The target is the TATA-box-binding protein of Nitrosotenuis.

Target sequence: MEFVRKITQDDFVIITNRLRTDFNLIFYKSDDPSIMESFKIFTRVKNIKTIYYKNGTLLVRGDAATPEYQHVLDVITSILNPQ

Starting nanobody, numbered sequentially along the chain: QVQLQESGGGSVQAGGSLKLSCAASGRTFSIDVFGWFRQAPGQDREFVATIKPNGNTVYADSVKGRFTISRDNAKNTGYLQMNSLKPEDTAVYYCAANVRLSSSPLGYETYWGQGTQVTVSS

The predicted pose of the binder on its target:
């Protein structure tokens, strides 16, 4: 399952800092020049891959059946749609 | 820059124990996550364990209950206590550290050690 959204760099920083509170993140360098930042979120079951592209695209790939993936998506959507 | 130095690898018989260390050194930095990964010949690098500064841990299912990750924040050092070792644990073990270099909003960098060999024989 992939979640894809155009976001600002400021929102990406906020999302990343919030995810670091709940999860353990490892950041990876990529040879792909279109990628600004990438990291994996390690869980007991399956890792969640996150890529932020230089054009502002956020991609989040994980197993939609897991509670951890839903938690990540809830964090992201709550930041993008604040109350 | 940050440099990571693994130590503590070696050869043991099945059922034995080893403790790996990963010492971080370099410029002023703060370490968020320490991680241990391993790679056996012909395999992709596999997640083993991670630990946050507050002590929160995640383990791969294959090592849960046998391995314990820990860290000494004052020494910028991470550890992996490996008990009840099996031949399937044979691999090169790599440590990783996520570092935030201050001032940069996207300045997270992960540094990797060179690896230390762990060999478990029957």
């Amino acid at each position: 399952m992939e979640f894809v959204r155009k976001i600002t760099q400021d929102d990406f920083v906020i999302i990343t800092n919030r995810l670091r509170t709940d999860f353990n993140l490892i950041f990876y360098k990529s040879d792909d020049p279109s990628i600004m930042e990438s990291f994996k979120i390690f869980t007991r079951v399956k890792n969640i891959k996150t890529i932020y592209y230089k054009n502002g695209t956020l991609l989040v790939r994980g197993d939609a059946a897991t509670p951890e993936y839903q938690h990540v998506l809830d964090v992201i959507t709550s930041i993008l749609n604040p109350q | 820059q940050v440099q990571l130095q693994e130590s503590g690898g070696g050869s043991v018989q099945a059922g034995g124990s080893l403790k790996l260390s990963c010492a971080a050194s370099g410029r002023t930095f703060s370490i968020d996550v320490f991680g241990w990964f391993r790679q056996a010949p012909g395999q992709d690098r596999e997640f083993v364990a991670t630990i946050k500064p507050n002590g929160n841990t995640v383990y791969a299912d294959s090592v849960k209950g046998r391995f314990t990750i820990s860290r000494d924040n004052a020494k910028n050092t991470g550890y992996l206590q490996m008990n009840s070792l099996k031949p399937e644990d044979t691999a090169v073990y790599y440590c990783a550290a996520n570092v935030r270099l201050s001032s940069s909003p996207l300045g997270y960098e992960t540094y990797w050690g060179q690896g230390t060999q762990v060999t478990v024989s029957s």

Every structure and binding outcome described here is a computational prediction, and none is measured.

## Mutant 1: Y108F

In the predictions, Y108F appears to be neutral for binding. The binder's Y108, in CDR3, lies against the target's R20 and F27 and hydrogen-bonds to R20. Phenylalanine keeps the ring and its packing but lacks the hydroxyl that makes the bond. This suggests that the ring does most of the work here. The starting design remains the current lead.

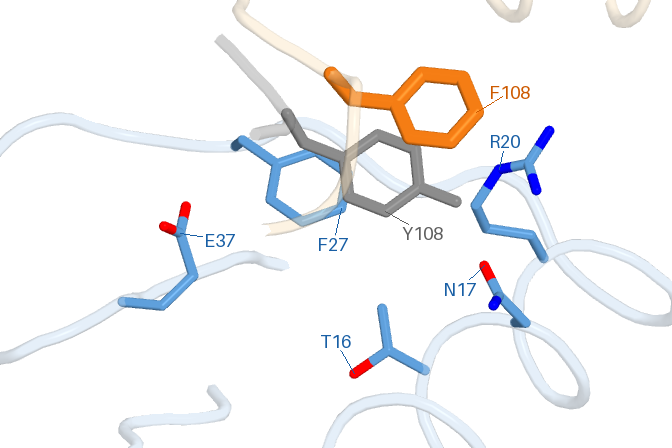
Y108F near the target's R20 and F27, with the old side chain gray, the new one orange and target residues blue. Each close-up shows one of several predicted models, with close polar atoms joined by dashes; the text goes by what most predictions agree on, which may be fewer bonds.

## Mutant 2: K52R and N98L

The K52R and N98L mutant falls far short of the current lead in predicted binding. In the lead, CDR2 residue K52 hydrogen-bonds to the target backbone at R20 and F23 and rests on N24. CDR3 residue N98 bonds to the target backbone at L25 and touches F27. The mutant has no reliable docked structure, and this pairing cannot show which change is responsible. Neither is kept.

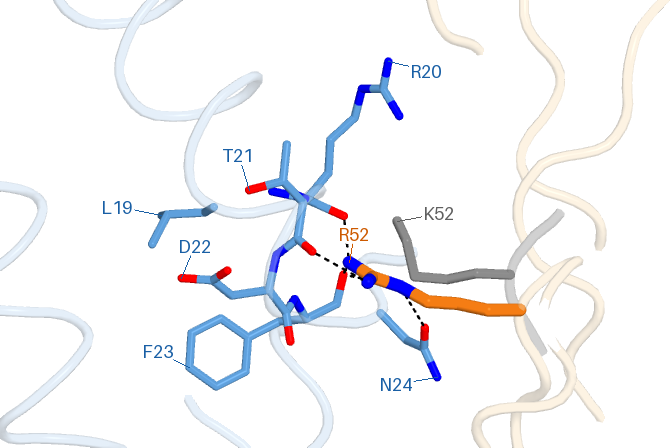
K52R with the target's stretch from L19 to N24.

## Mutant 3: V58D

When V58D is introduced into the current lead, predicted binding declines sharply. The binder's V58, in CDR2, sits against T43 in a target loop. With aspartate there, the complex cannot be modelled with confidence. A likely reason is that a carboxylate gives up favorable contact with water when it occupies a site suited to a small nonpolar group. V58 stays.

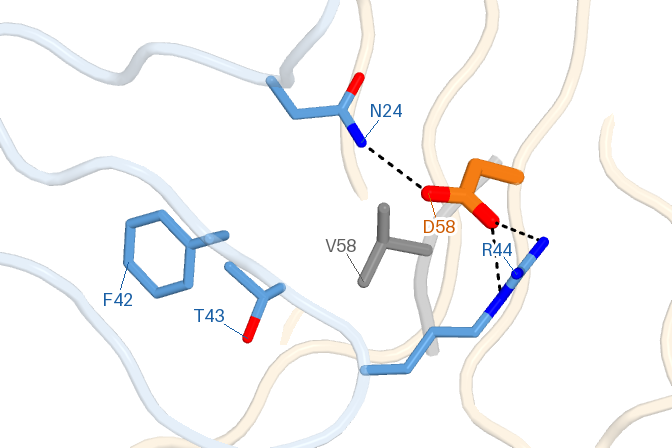
V58D beside the target's F42, T43 and R44.

## Mutant 4: N56R and R100P

Together, N56R and R100P leave the binder's modelled hold on the target tighter than the current lead's. In CDR2, N56 only grazes the target's N24. The longer R56 hydrogen-bonds to the target's T21 backbone, lies along D22, and makes both backbone and side-chain hydrogen bonds with N24. In CDR3, R100 sits near the target's R20, another positive charge, whereas P100 makes no lasting contact.

Elsewhere, the binder's V58 picks up the target's F42, while K52 loses its bond to the F23 backbone, E109 its packing on K29, and T110 its packing on F27. Added hydrogen bonding and relief of charge repulsion are both plausible causes of the gain, and neither change can be credited alone. Both are carried forward in the new lead.

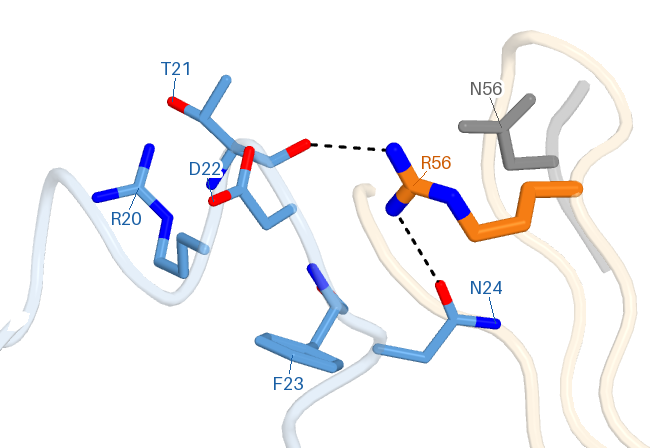
N56R with the target's residues R20 through N24.

## Mutant 5: N98L

The N98L mutant is expected to bind far less tightly than the current lead. The binder's N98 hydrogen-bonds to the target's L25 backbone, and with leucine the binder no longer settles into a dependable position. Leucine is bulkier and entirely nonpolar, so it may fit poorly beside this stretch of backbone. This change alone could account for the loss in mutant 2, though that does not clear K52R. The lead is unchanged.

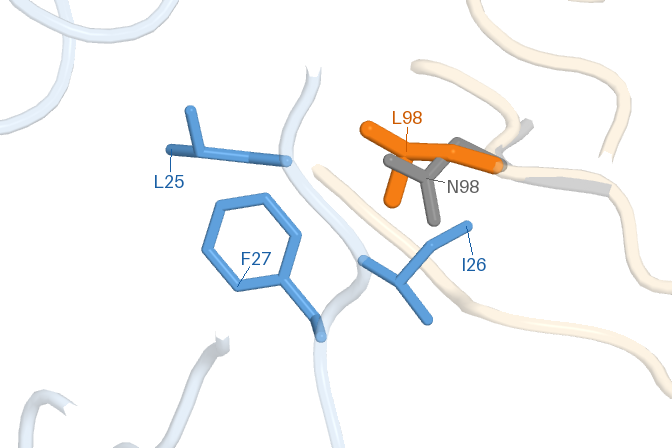
N98L laid onto the earlier design's pose, near the target's L25, I26 and F27.

## Mutant 6: S104D and P105D

Comparing S104D plus P105D with the current lead, the predicted advantage goes to the lead by a wide margin. Both positions are in CDR3. S104 has no consistent contact, and P105 only brushes the target's Q9, V13 and E37. The mutant gives no trustworthy complex. Adjacent negative charges may be unwelcome near the target's V13 and acidic E37, or losing proline may loosen the loop. The two changes cannot be separated, and both are dropped.

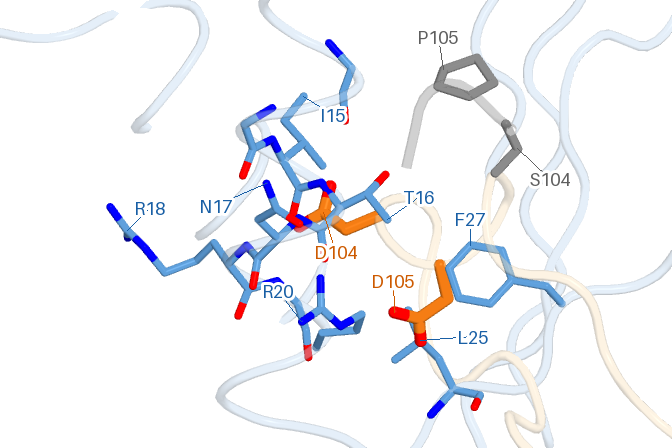
S104D and P105D laid onto the earlier design's pose, with target residues including F12, T16, R20 and F27.

## Mutant 7: R56Y

R56Y appears to make little difference to computed binding. The binder gives up R56's hydrogen bonds to the target's T21 and N24 and its contact with D22. The tyrosine ring instead leans on the target's N24 and R44.

Nearby, the binder's K52 regains its bond to the F23 backbone, T57 makes a backbone hydrogen bond to R44, and V58 contacts R44 too. The binder's K64 no longer sits near that like-charged arginine, while Y108 loses touch with F27. The gains seem to offset the losses, so position 56 can apparently work through either hydrogen bonding or ring packing. The current lead keeps R56.

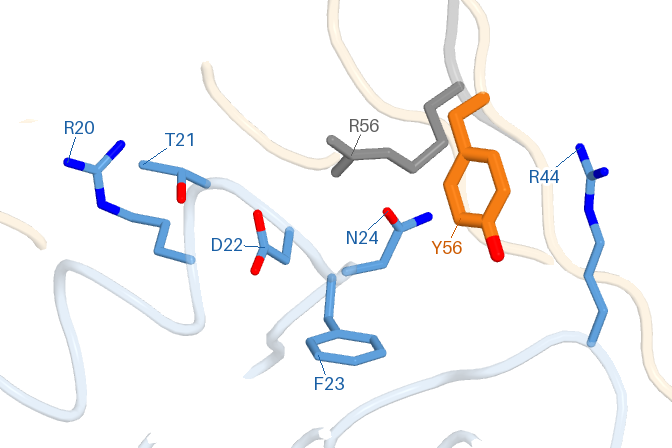
R56Y with the target's R20 through N24 and R44.

## Mutant 8: T50S

The T50S mutant underperforms the current lead in predicted binding. The binder's T50, in CDR2, hydrogen-bonds to the target's N24 and fits against N24 and F42. Serine retains the hydroxyl and the bond, but without threonine's methyl group the packing disappears. The binder's R56 also loses a hydrogen bond to N24. The methyl probably helps fill this site and steady the surrounding contacts. T50 is retained.

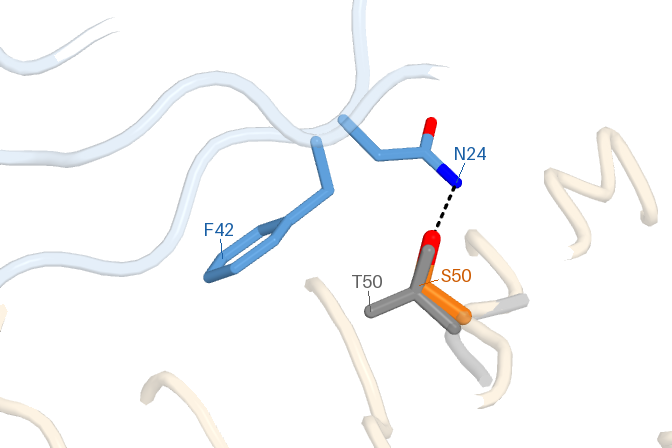
T50S next to the target's N24 and F42.

## Mutant 9: T50V

With T50V in the current lead, modelled binding drops steeply. Valine has nearly the shape of threonine but replaces the hydroxyl with a methyl, so its side chain cannot hydrogen-bond to the target's N24. No convincing bound arrangement emerges. Taken with T50S, this suggests that the site uses both parts of threonine, with the hydroxyl mattering more. The change is discarded.

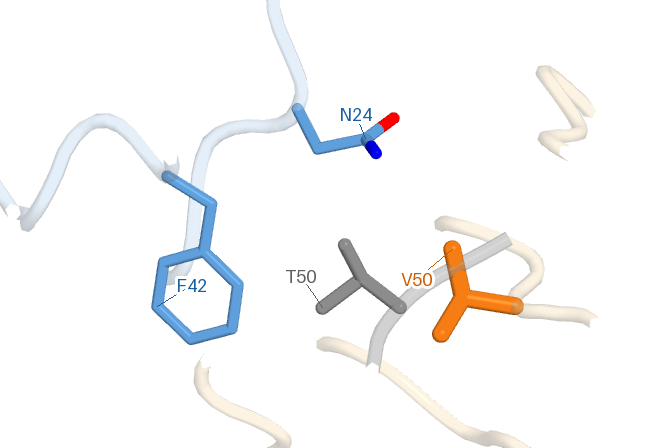
T50V beside the target's N24 and F42.

## Mutant 10: T50E and Y108E

T50E and Y108E together leave the predicted grip on the target much looser than the current lead's. The first replaces the binder's compact threonine at the target's N24 and F42 with a longer, charged side chain. The second removes the ring that lies on the target's R20 and F27. The mutant's placement is too uncertain to read new contacts from, and either change could be the cause. Neither is adopted.

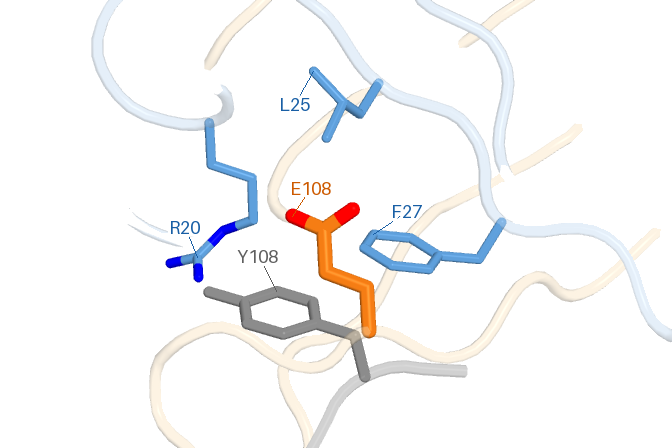
Y108E laid onto the earlier design's pose, near the target's R20, L25 and F27.

## Mutant 11: Y108E

On its own, Y108E should bind the target far less tightly than the current lead, according to the modelling. Glutamate could in principle pair with the target's R20, but it cannot replace a flat ring against R20 and F27, and no reliable complex forms. Since phenylalanine is tolerated here, the loss of aromatic packing is the likely problem. This change is enough to explain mutant 10, leaving the effect of T50E unknown. Y108 stays.

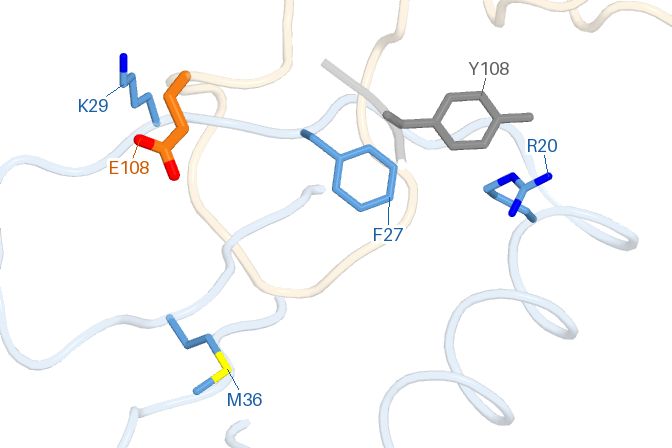
Y108E laid onto the earlier design's pose, with the target's R20, F27, K29 and M36.

## Mutant 12: D32N

Between D32N and the current lead, predicted binding strongly favors the lead. The binder's D32, in CDR1, forms a salt bridge with R20 on the target's helix. Asparagine is almost the same size but has no charge, and the mutant cannot be placed confidently on the target. With shape so nearly preserved, the charge appears to be what counts. The lead keeps D32.

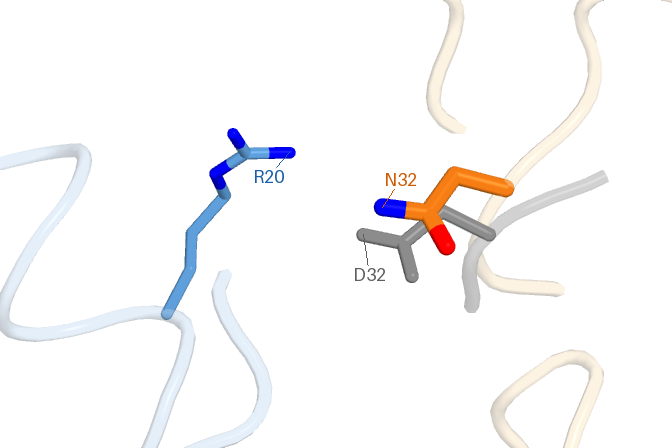
D32N and the target's R20.

## Mutant 13: D32Q

In the predictions, D32Q appears to compromise binding severely. Glutamine reaches farther than aspartate, but its neutral amide cannot form the salt bridge to the target's R20. Again the bound position is uncertain. The similar results for both amides support the inference that a polar group is not enough and that R20 needs a negative partner. The current lead stands.

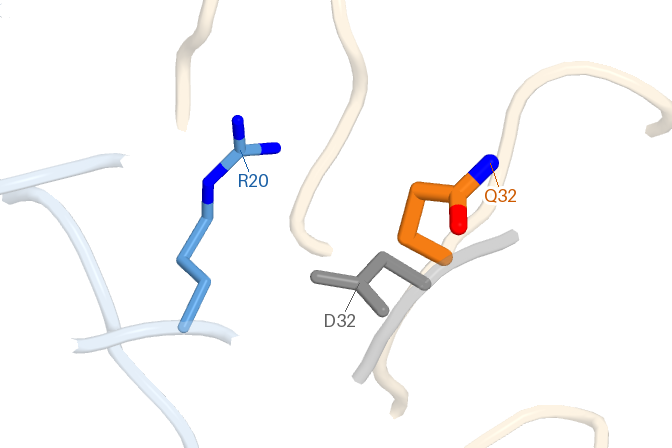
D32Q and the target's R20.

## Mutant 14: F29Y

The F29Y mutant outperforms the current lead in predicted binding. Position 29 is in the binder's CDR1, and neither phenylalanine nor tyrosine there makes a sustained contact with the target. Elsewhere, the binder's E109 regains its packing on the target's K29, while T50 and V58 lose theirs on F42. These contacts do not explain the gain, though the added hydroxyl might act indirectly on loop shape. F29Y is carried forward in the new lead.

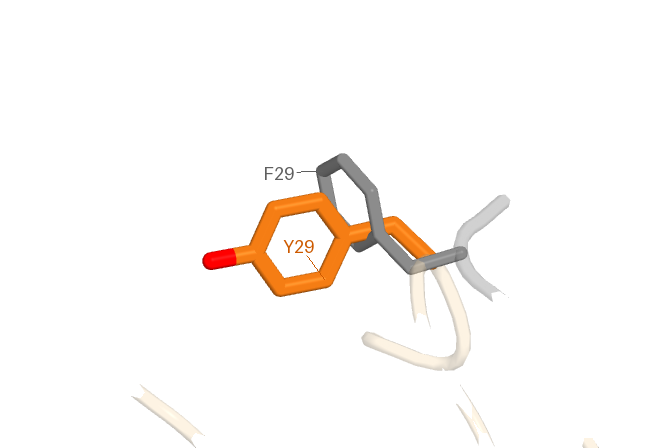
F29Y, with no target residue close enough to be drawn.

## Mutant 15: K52R

When K52R alone enters the current lead, predicted binding falls sharply. The binder's K52 hydrogen-bonds to the target's R20 backbone and rests on N24, although it is also near R20's positive charge. Arginine keeps that backbone bond, adds one to the T21 backbone, and lies against T21, D22 and N24.

The new contacts look favorable and do not account for the loss. The larger guanidinium group may crowd a loop already occupied by the binder's R56. A more extensive set of contacts evidently need not mean a better design. K52 stays.

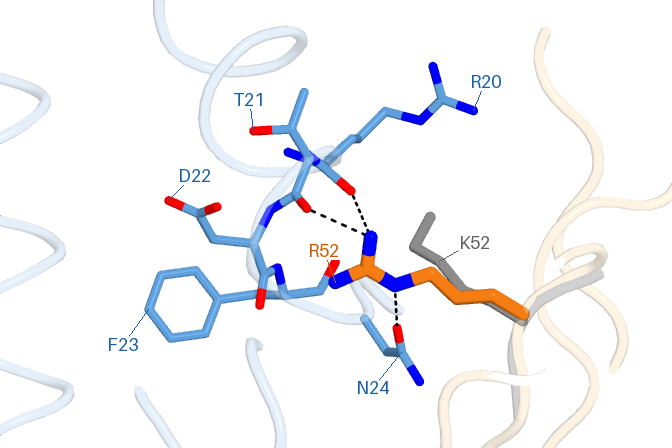
K52R with the target's R20, T21, D22, F23 and N24.

## Mutant 16: N98T

N98T leaves the binder's computed hold tighter than the current lead's. In that lead, the binder's N98 has only glancing contact with the target's L25 and F27, and its earlier backbone hydrogen bond is absent. Threonine instead fits against I26 on the target's strand. Given the result with leucine, the site probably suits a short side chain that offers some nonpolar surface without much bulk. N98T is carried forward in the new lead.

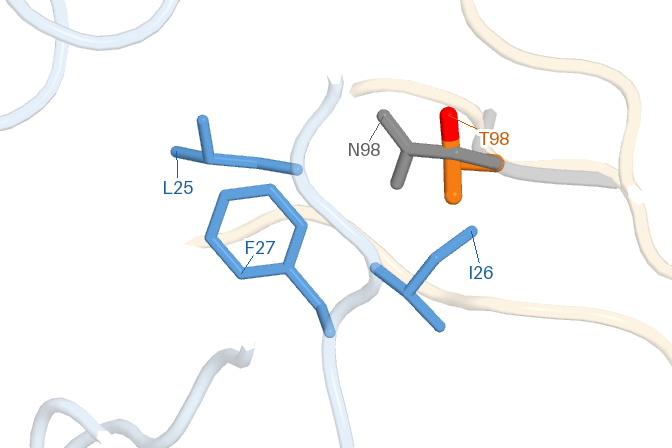
N98T beside the target's L25, I26 and F27.

## Mutant 17: G107F

The G107F mutant is predicted to bind about as well as the current lead. The binder's G107, in CDR3, scarcely reaches the target's E37. Phenylalanine spreads across the target's Q9, F12, M36 and E37, but the neighboring binder residue L106 loses Q9 and F12, and K52 loses its packing on N24. The new ring seems largely to take over surface that L106 already covers. The change is not kept.

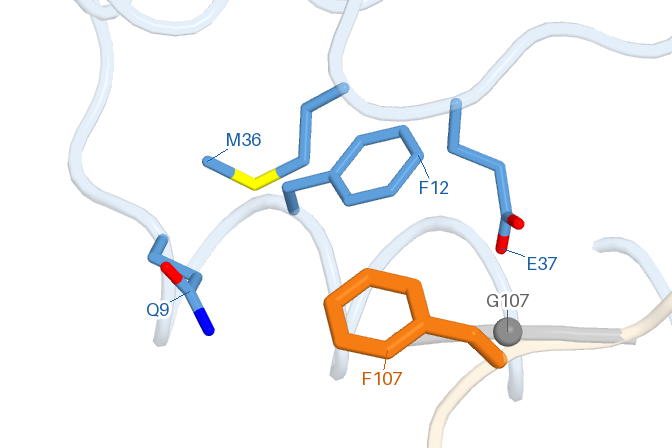
G107F with the target's Q9, F12, M36 and E37.

## The resulting design

The best design overall is mutant 16, which carries F29Y, N56R, N98T and R100P. Its modelled interface is confident, and it is predicted to bind far better than the starting nanobody.

Final sequence: QVQLQESGGGSVQAGGSLKLSCAASGRTYSIDVFGWFRQAPGQDREFVATIKPNGRTVYADSVKGRFTISRDNAKNTGYLQMNSLKPEDTAVYYCAATVPLSSSPLGYETYWGQGTQVTVSS

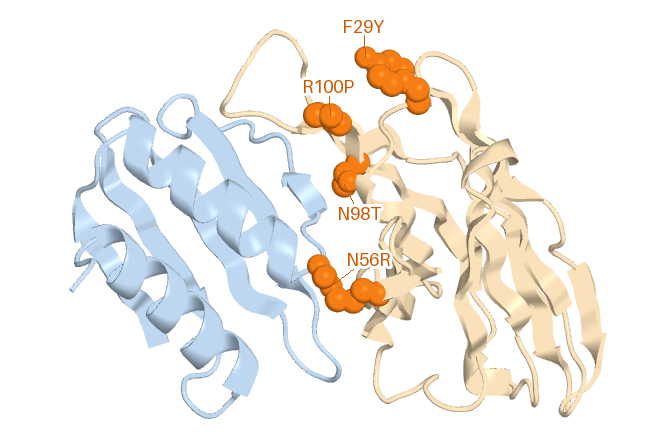
The whole final complex, with the target pale blue, the binder pale orange and the side chains that differ from the start as orange spheres.

## What this target wants

The predictions favor a negative charge and an aromatic ring around the target's R20. The binder's D32 supplies the salt bridge, and position 108 supplies the ring, either tyrosine or phenylalanine.

At the target's loop around N24, they favor threonine at binder position 50, lysine at 52 and a large side chain at 56, where arginine and tyrosine perform similarly. Along the adjoining strand, compact T98 meets the target's I26, T110 bonds to the F27 backbone, and W112 rests on Y28.

Nonpolar contacts complete the modelled interface. The binder's V33 meets the target's N24 and I26, F37 and F47 meet F42, V58 meets T43, and L106 covers Q9, F12, V13 and M36. The binder's D61 adds a salt bridge to R44. Of these positions, only 58 is varied here. Tyrosine at 29 is favored for unclear reasons, and proline at 100 is supported only in combination with N56R.

The predictions argue against neutral amides at binder position 32, serine or valine at 50, arginine at 52 and leucine at 98. They also disfavor aspartate at 58, glutamate at 108 and paired aspartates at 104 and 105.